User: The target is the Bradyrhizobium protein Bsr5172.

Target sequence: MKPFQRLSHGDERTVVLQLKQSDTAELFDLLKYVGEHFTECADEYLRSGEHEMRTESTNLAAIAARHWLEINHQLIFKRPSGLKLPP

Starting minibinder: PGKFSDRIEEVFGGLSPRERHMRLRFLFAILTRYIERFLDLDDDDDDDEELEELIEEFVEAIEEALEVFKEGGGKGSSKEIQEEFERRLRERQ

In silico complex, binder last:
């Protein structure tokens, strides 16, 4: 079996982070989209009296926002500057 | 790689919030699984292969989910979409 080829020991992190930059922006957009739409769902469920669905949607929106903040914190404070964050 | 935003609008743009809810739950389950793995990576380990594989798996899973939703054309039943997505997700495991 041919081993997985490592391109370089230290430079792979920079290369992965550069490839990840556009995917990182897409991840943030997706989390934002999910959070906004679950909030929309919760508002509609409140108006229709679907209490259980409203509670679920509110919780999911809160979780999405928490994940967004956690990833943003990891990317800003724990990972090197080789990764450029979306504006 | 395509923009998820454009794909998302194509797939979800004509759906009511309730119709979006079912699809978004499965998309969010994918997100949560990969976010937890991403946050669990050990910075001291510096294993870029693991990070690169995780990103590739994430992108492929999201693209597969969007493709299943698009093939339903917004007109497929939620059960049909859910079953097809779950089958594809299991095959990746």
């Amino acid at each position: 079996m041919k081993p997985f080829q490592r391109l370089s020991h230290g430079d792979e992190r920079t290369v992965v982070l550069q490839l990840k930059q556009s995917d990182t922006a897409e991840l943030f957009d997706l989390l934002k989209y999910v959070g906004e739409h679950f909030t929309e769902c919760a508002d509609e469920y409140l108006r229709s009296g679907e209490h259980e669905m409203r509670t679920e949607s509110t919780n999911l929106a809160a979780i999405a926002a928490r994940h967004w903040l956690e990833i943003n914190h990891q990317l800003i404070f724990k990972r090197p500057s080789g990764l450029k964050l979306p504006p | 790689p395509g923009k998820f935003s454009d794909r998302i609008e194509e797939v979800f743009g004509g759906l009511s919030p309730r119709e979006r809810h079912m699809r978004l739950r499965f998309l969010f389950a994918i997100l949560t699984r990969y976010i937890e793995r991403f946050l669990d990576l050990d910075d001291d380990d510096d294993d870029d292969e693991e990070l690169e594989e995780l990103i590739e798996e994430f992108v492929e899973a999201i693209e597969e989910a969007l493709e299943v939703f698009k093939e339903g054309g917004g007109k497929g039943s939620s059960k049909e979409i859910q079953e097809e997505f779950e089958r594809r997700l299991r095959e990746r495991q």

Model: All structures and outcomes here are computed predictions, not experimental measurements.

User: Does the I62E substitution tend to improve or spoil binding to the target?

Model: It is predicted to spoil it. I62, on the binder's third helix, rests against the target's L30. The variant has no reliable pose, but a charged side chain probably suits that leucine poorly. The starting design remains the template.

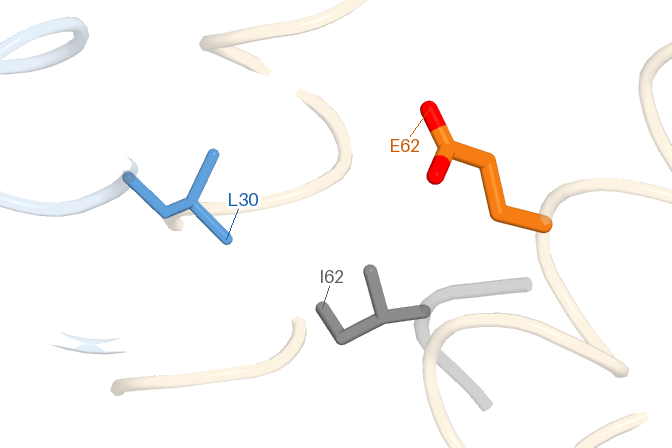
I62E laid onto the template's pose near the target's L30, with the old side chain gray, the new one orange and target residues blue. The close-ups each come from a single predicted structure, whose polar contacts are dashed; the description keeps to bonds found in a majority of the models.

User: Tell me what D43H with F58D does to affinity.

Model: The pair lowers predicted affinity and is dropped. In the template, loop residue D43 forms a salt bridge with the target's K78, and F58 lies against its L27. Losing either could matter, but the variant's pose is too uncertain to say.

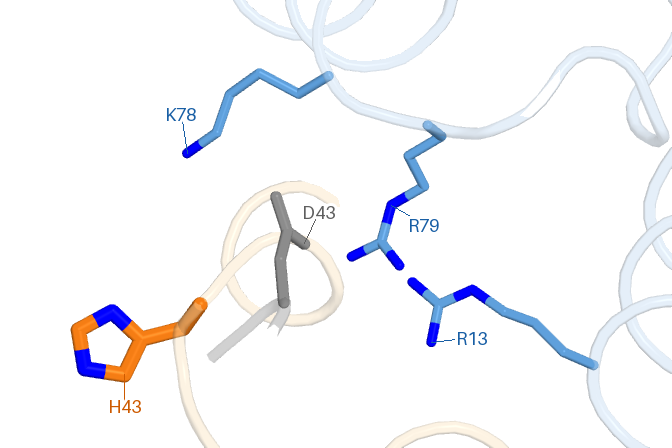
D43H laid onto the template's pose, with the target's R13, K78 and R79.

User: Is the V59K and I62V variant going to bind worse?

Model: No, about equally in the predictions, so the template stays. V62 keeps the contact with the target's L30, suggesting that a smaller hydrophobic residue suffices. V59 has no steady partner, and lysine there only grazes the target's E26.

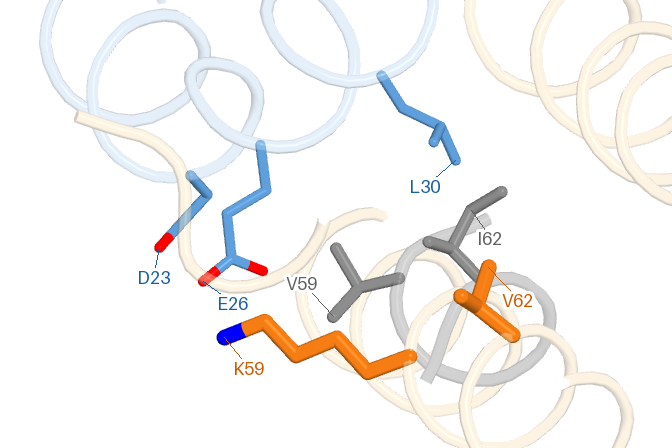
I62V and V59K with the target's D23, E26 and L30.

User: L51F with I55V: keep or toss, binding-wise?

Model: Either; predicted binding is unaffected, and the template stands. Both positions are on the third helix, where L51 brushes the target's K20 and I55 its D23. F51 reaches the target's L75 and V55 settles against D23, without evident benefit.

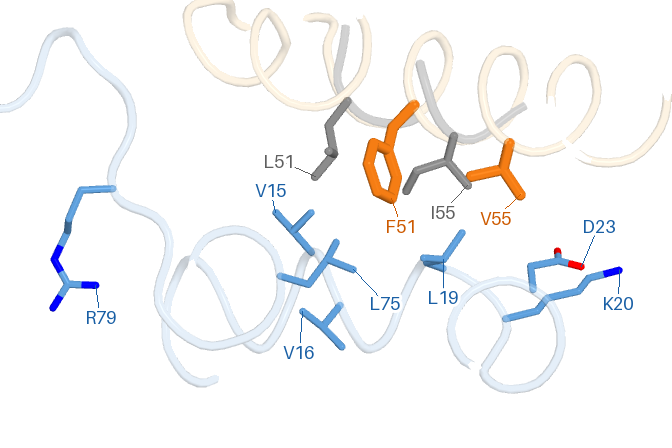
L51F and I55V with target residues including K20, D23 and L75.

User: What verdict would you give H21Q?

Model: Neutral; computed binding is flat, though the variant's pose is unreliable. H21, on the second helix, nestles among the target's F38, Y45, M53 and E56 and hydrogen-bonds to its S57. Whether glutamine can do the same is unclear, and the template keeps histidine.

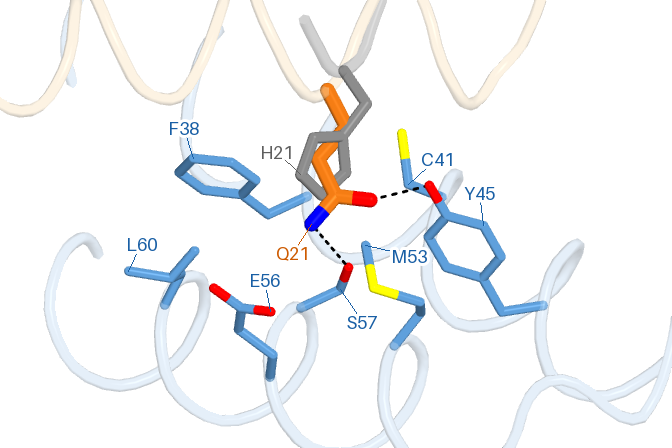
H21Q with target residues including F38, Y45, M53 and S57.

User: Does D48A tend to improve or spoil binding?

Model: It is predicted to improve it, and this variant becomes the template. D48, on the third helix, only skims the target's V16, whereas alanine sits against its E12. Removing a negative charge near that glutamate plausibly eases repulsion. Elsewhere, the binder's first helix gains contacts with the target's L27 and Y33, while the binder's R20 loses a salt bridge to E40.

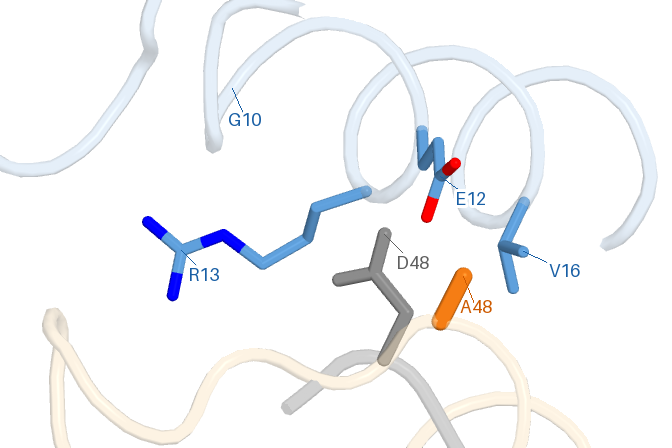
D48A with the target's G10, E12, R13 and V16.

User: Tell me what S5R with G72A does to affinity.

Model: The pair raises predicted affinity, and both enter the template. On the first helix, S5 simply touches the target's Y33. Arginine keeps that contact and adds salt bridges to the target's D29 and E36. Position 72 has no steady partner either way, though alanine may stabilize its helix. This variant alone cannot divide the credit.

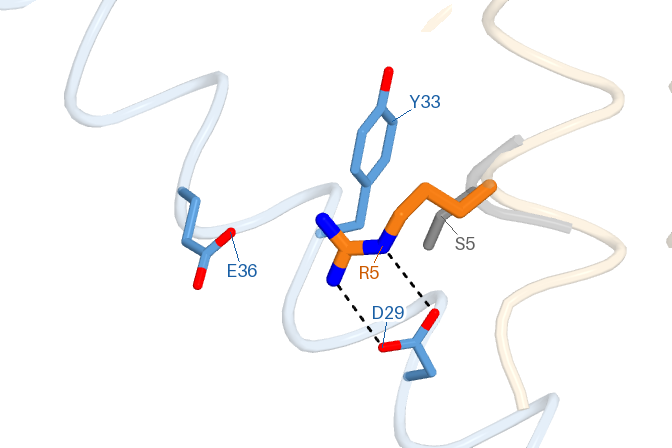
S5R with the target's D29, Y33 and E36.

User: Is the F4Y and E56L variant going to bind worse?

Model: No, it is expected to bind about equally, so neither is adopted. Tyrosine covers the target's E26 and L30 just as F4 does. Leucine gives up the salt bridge between the binder's E56 and the target's K20, so that bridge may be dispensable.

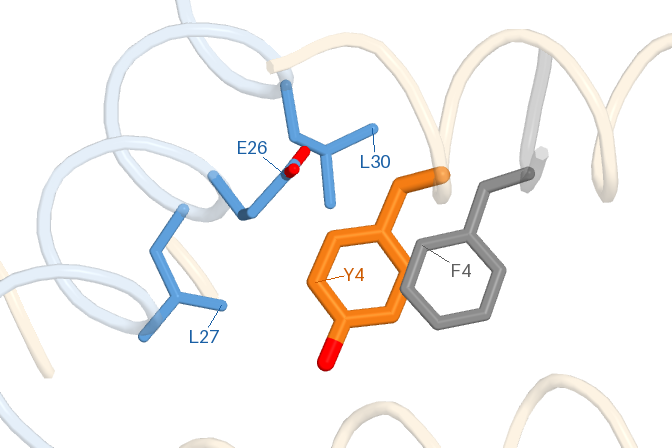
F4Y with the target's E26, L27 and L30.

User: R5Q: keep or toss?

Model: Toss; predicted binding worsens. Glutamine still meets the target's Y33 but loses the salt bridges to D29 and E36. Serine and glutamine are both uncharged and both lack those bridges, which suggests that the positive charge is what helps here.

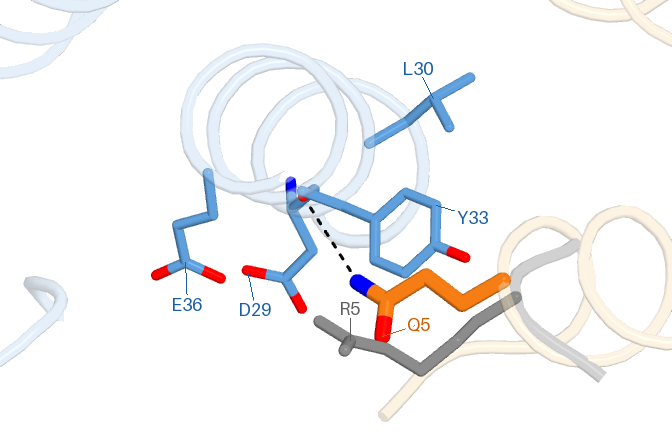
R5Q with the target's D29, L30, Y33 and E36.

User: What is your verdict on F12L with D43E?

Model: Neutral; modelled binding is flat, and the template is unchanged. By now neither F12 nor D43 holds a steady contact with the target, and their replacements make none either.

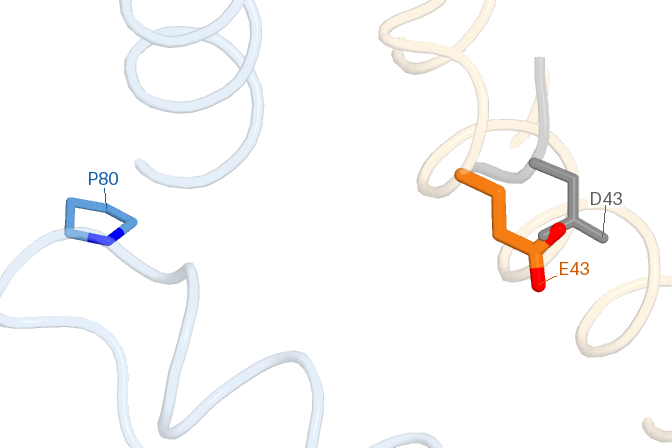
D43E with the target's P80.

User: Does I62S tend to improve or spoil binding?

Model: It is predicted to spoil it badly, so I62 stays. No dependable pose emerges, but serine is probably too small and polar to cover the target's L30. Since glutamate also fares poorly and valine is tolerated, the position appears to need a hydrophobic side chain.

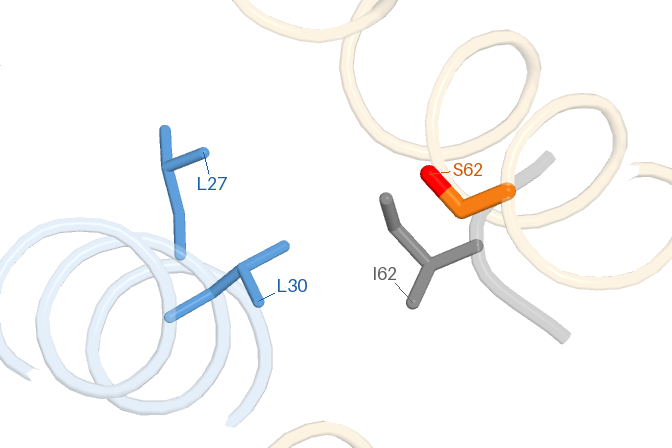
I62S with the target's L27 and L30.

User: Tell me what F4V does to affinity.

Model: It lowers predicted affinity sharply and is discarded. Valine still touches the target's L30, but a backbone hydrogen bond replaces the ring's packing against E26, and the binder's K3 loses its packing there too. With tyrosine tolerated, a broad aromatic ring seems to be what this surface needs.

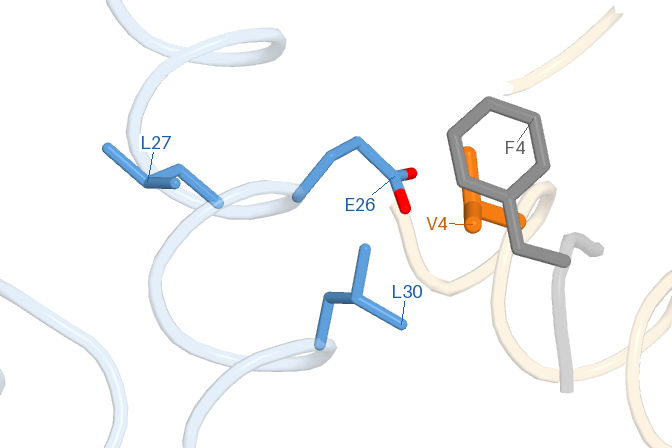
F4V with the target's E26, L27 and L30.

User: Is the E9D and L51A variant going to bind worse?

Model: Yes, worse in the predictions, so both are left out. Aspartate preserves E9's hydrogen bond to the target's Y33. In the current template, L51 lies against the target's R13, V16 and L17, whereas alanine only just reaches its K20. That lost packing is the likelier cause, though neither substitution is tested alone.

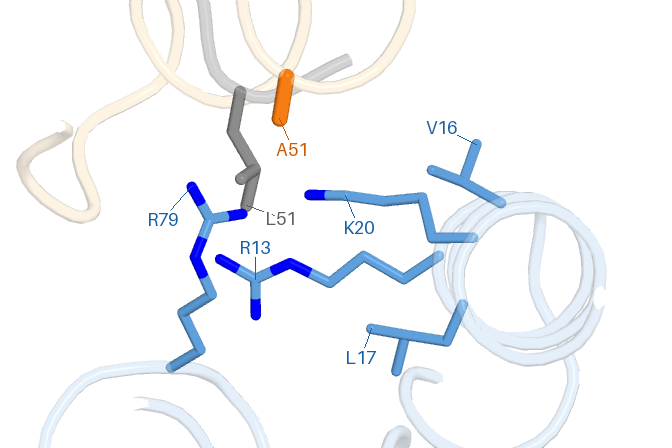
L51A with target residues including R13, V16, L17 and K20.

User: P17V with F58Y: keep or toss?

Model: Keep; predicted binding improves greatly, making this the template. P17, on the second helix, has no steady contact at this stage, while valine fits against the target's C41, E44 and Y45. The binder's R18 and H21 also gain packing nearby. Y58 touches the target's L27 more lightly than F58 does. The contacts point toward valine filling a partly hydrophobic patch, but tyrosine's share is unknown.

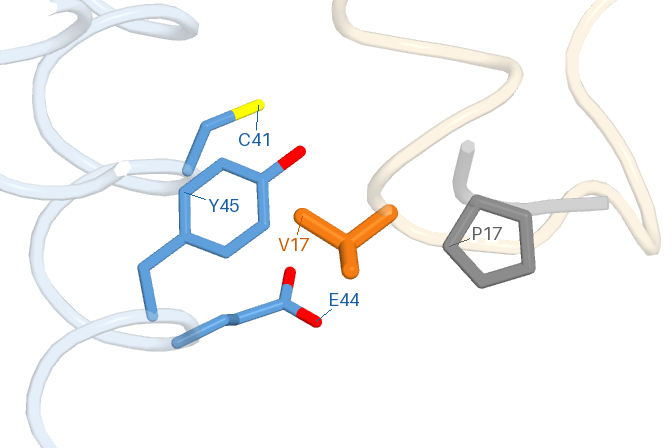
P17V with the target's C41, E44 and Y45.

User: What verdict would you give L27I with L31Y?

Model: Very unfavourable; computed binding falls steeply, and the template stands. The binder's L27 grazes the target's V34, and isoleucine meets its L30 instead. The binder's L31 lies against the target's L30 and L31; tyrosine leaves L30, reaches I71 and hydrogen-bonds to H67. The pose shifts, and the binder's N-terminal end loses backbone hydrogen bonds to the target's E26 and a salt bridge to D29. Tyrosine may be too bulky, though isoleucine could contribute.

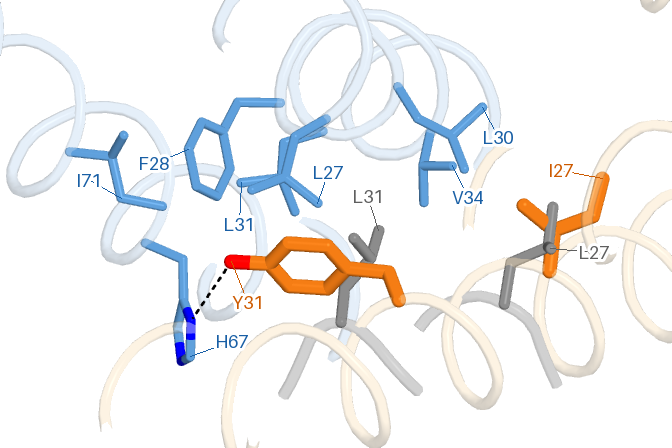
L31Y and L27I with target residues including L30, L31, V34, H67 and I71.

User: Does D42L tend to improve or spoil binding?

Model: It seems to do neither in the predictions, so D42 is retained. At the end of the second helix, aspartate has only a glancing contact with the target's Q74. Leucine hydrogen-bonds to the target's R13 through the backbone, which makes no evident use of its hydrophobic side chain.

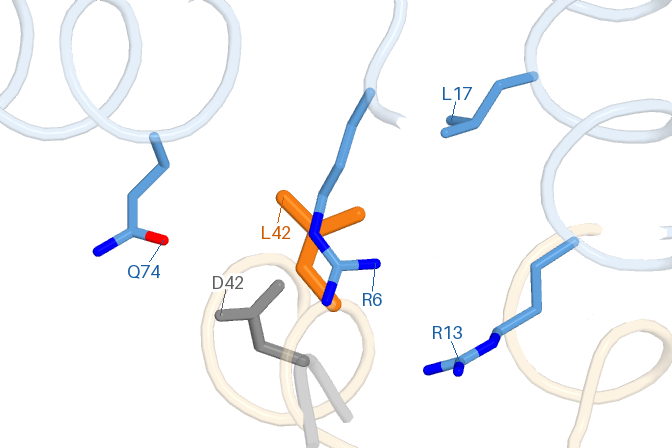
D42L with the target's R6, R13, L17 and Q74.

User: Tell me what L39K with D46E does to affinity.

Model: The pair leaves predicted affinity unchanged and is not carried forward. Lysine swaps L39's packing against the target's E70 and Q74 for a salt bridge to E70, perhaps an even trade. Loop position 46 has no steady contact with either residue in place.

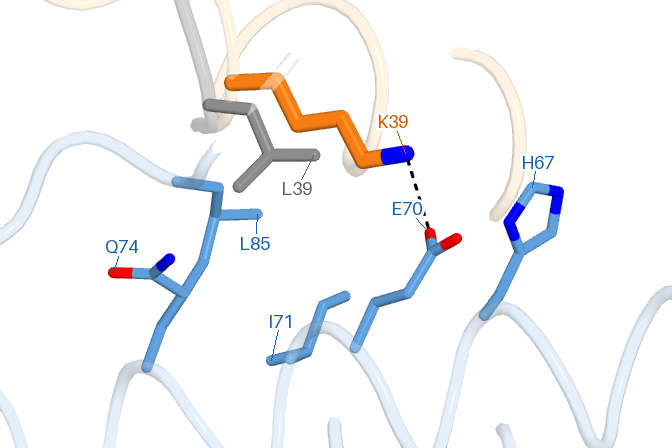
L39K with target residues including E70, I71 and Q74.

User: Which design comes out best overall?

Model: The one carrying S5R, P17V, D48A, F58Y and G72A. It is predicted to bind far better than the start, with a confidently modelled interface.

Final sequence: PGKFRDRIEEVFGGLSVRERHMRLRFLFAILTRYIERFLDLDDDDDDAEELEELIEEYVEAIEEALEVFKEAGGKGSSKEIQEEFERRLRERQ

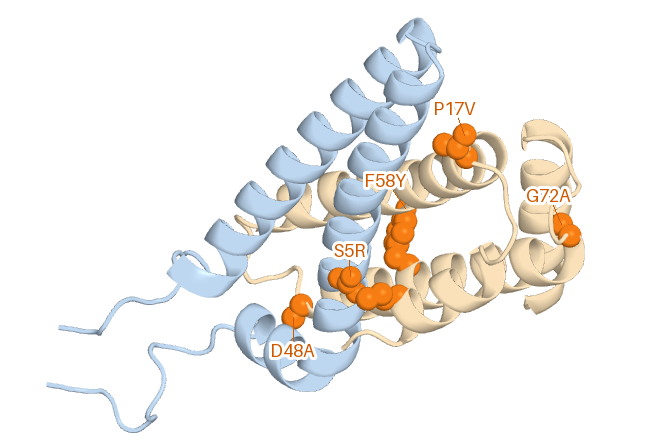
The final complex, with the target pale blue, the binder pale orange and side chains that differ from the start as orange spheres.

User: What does this target want from a binder?

Model: The predictions favor hydrophobic cover for the target's L30, from an aromatic residue at binder position 4 and isoleucine or valine at 62, along with arginine at 5 to bridge the target's D29 and E36. They also favor alanine over aspartate at 48, beside the target's E12. With less certainty, because they come from paired substitutions, they favor valine at 17 against the target's C41 and Y45, leucines at binder positions 27 and 31, a large hydrophobic residue at 51 and an aromatic one at 58.

The binder's L24, F28 and I35 form a hydrophobic core against the target's V34, F38, L60 and I71, although no variant tests them. Binder positions 12, 39, 42 and 46 tolerate the substitutions tried.

The predictions argue against polar or charged residues at 62, a small side chain at 4, losing the charge at 5 and, tentatively, added bulk at 31.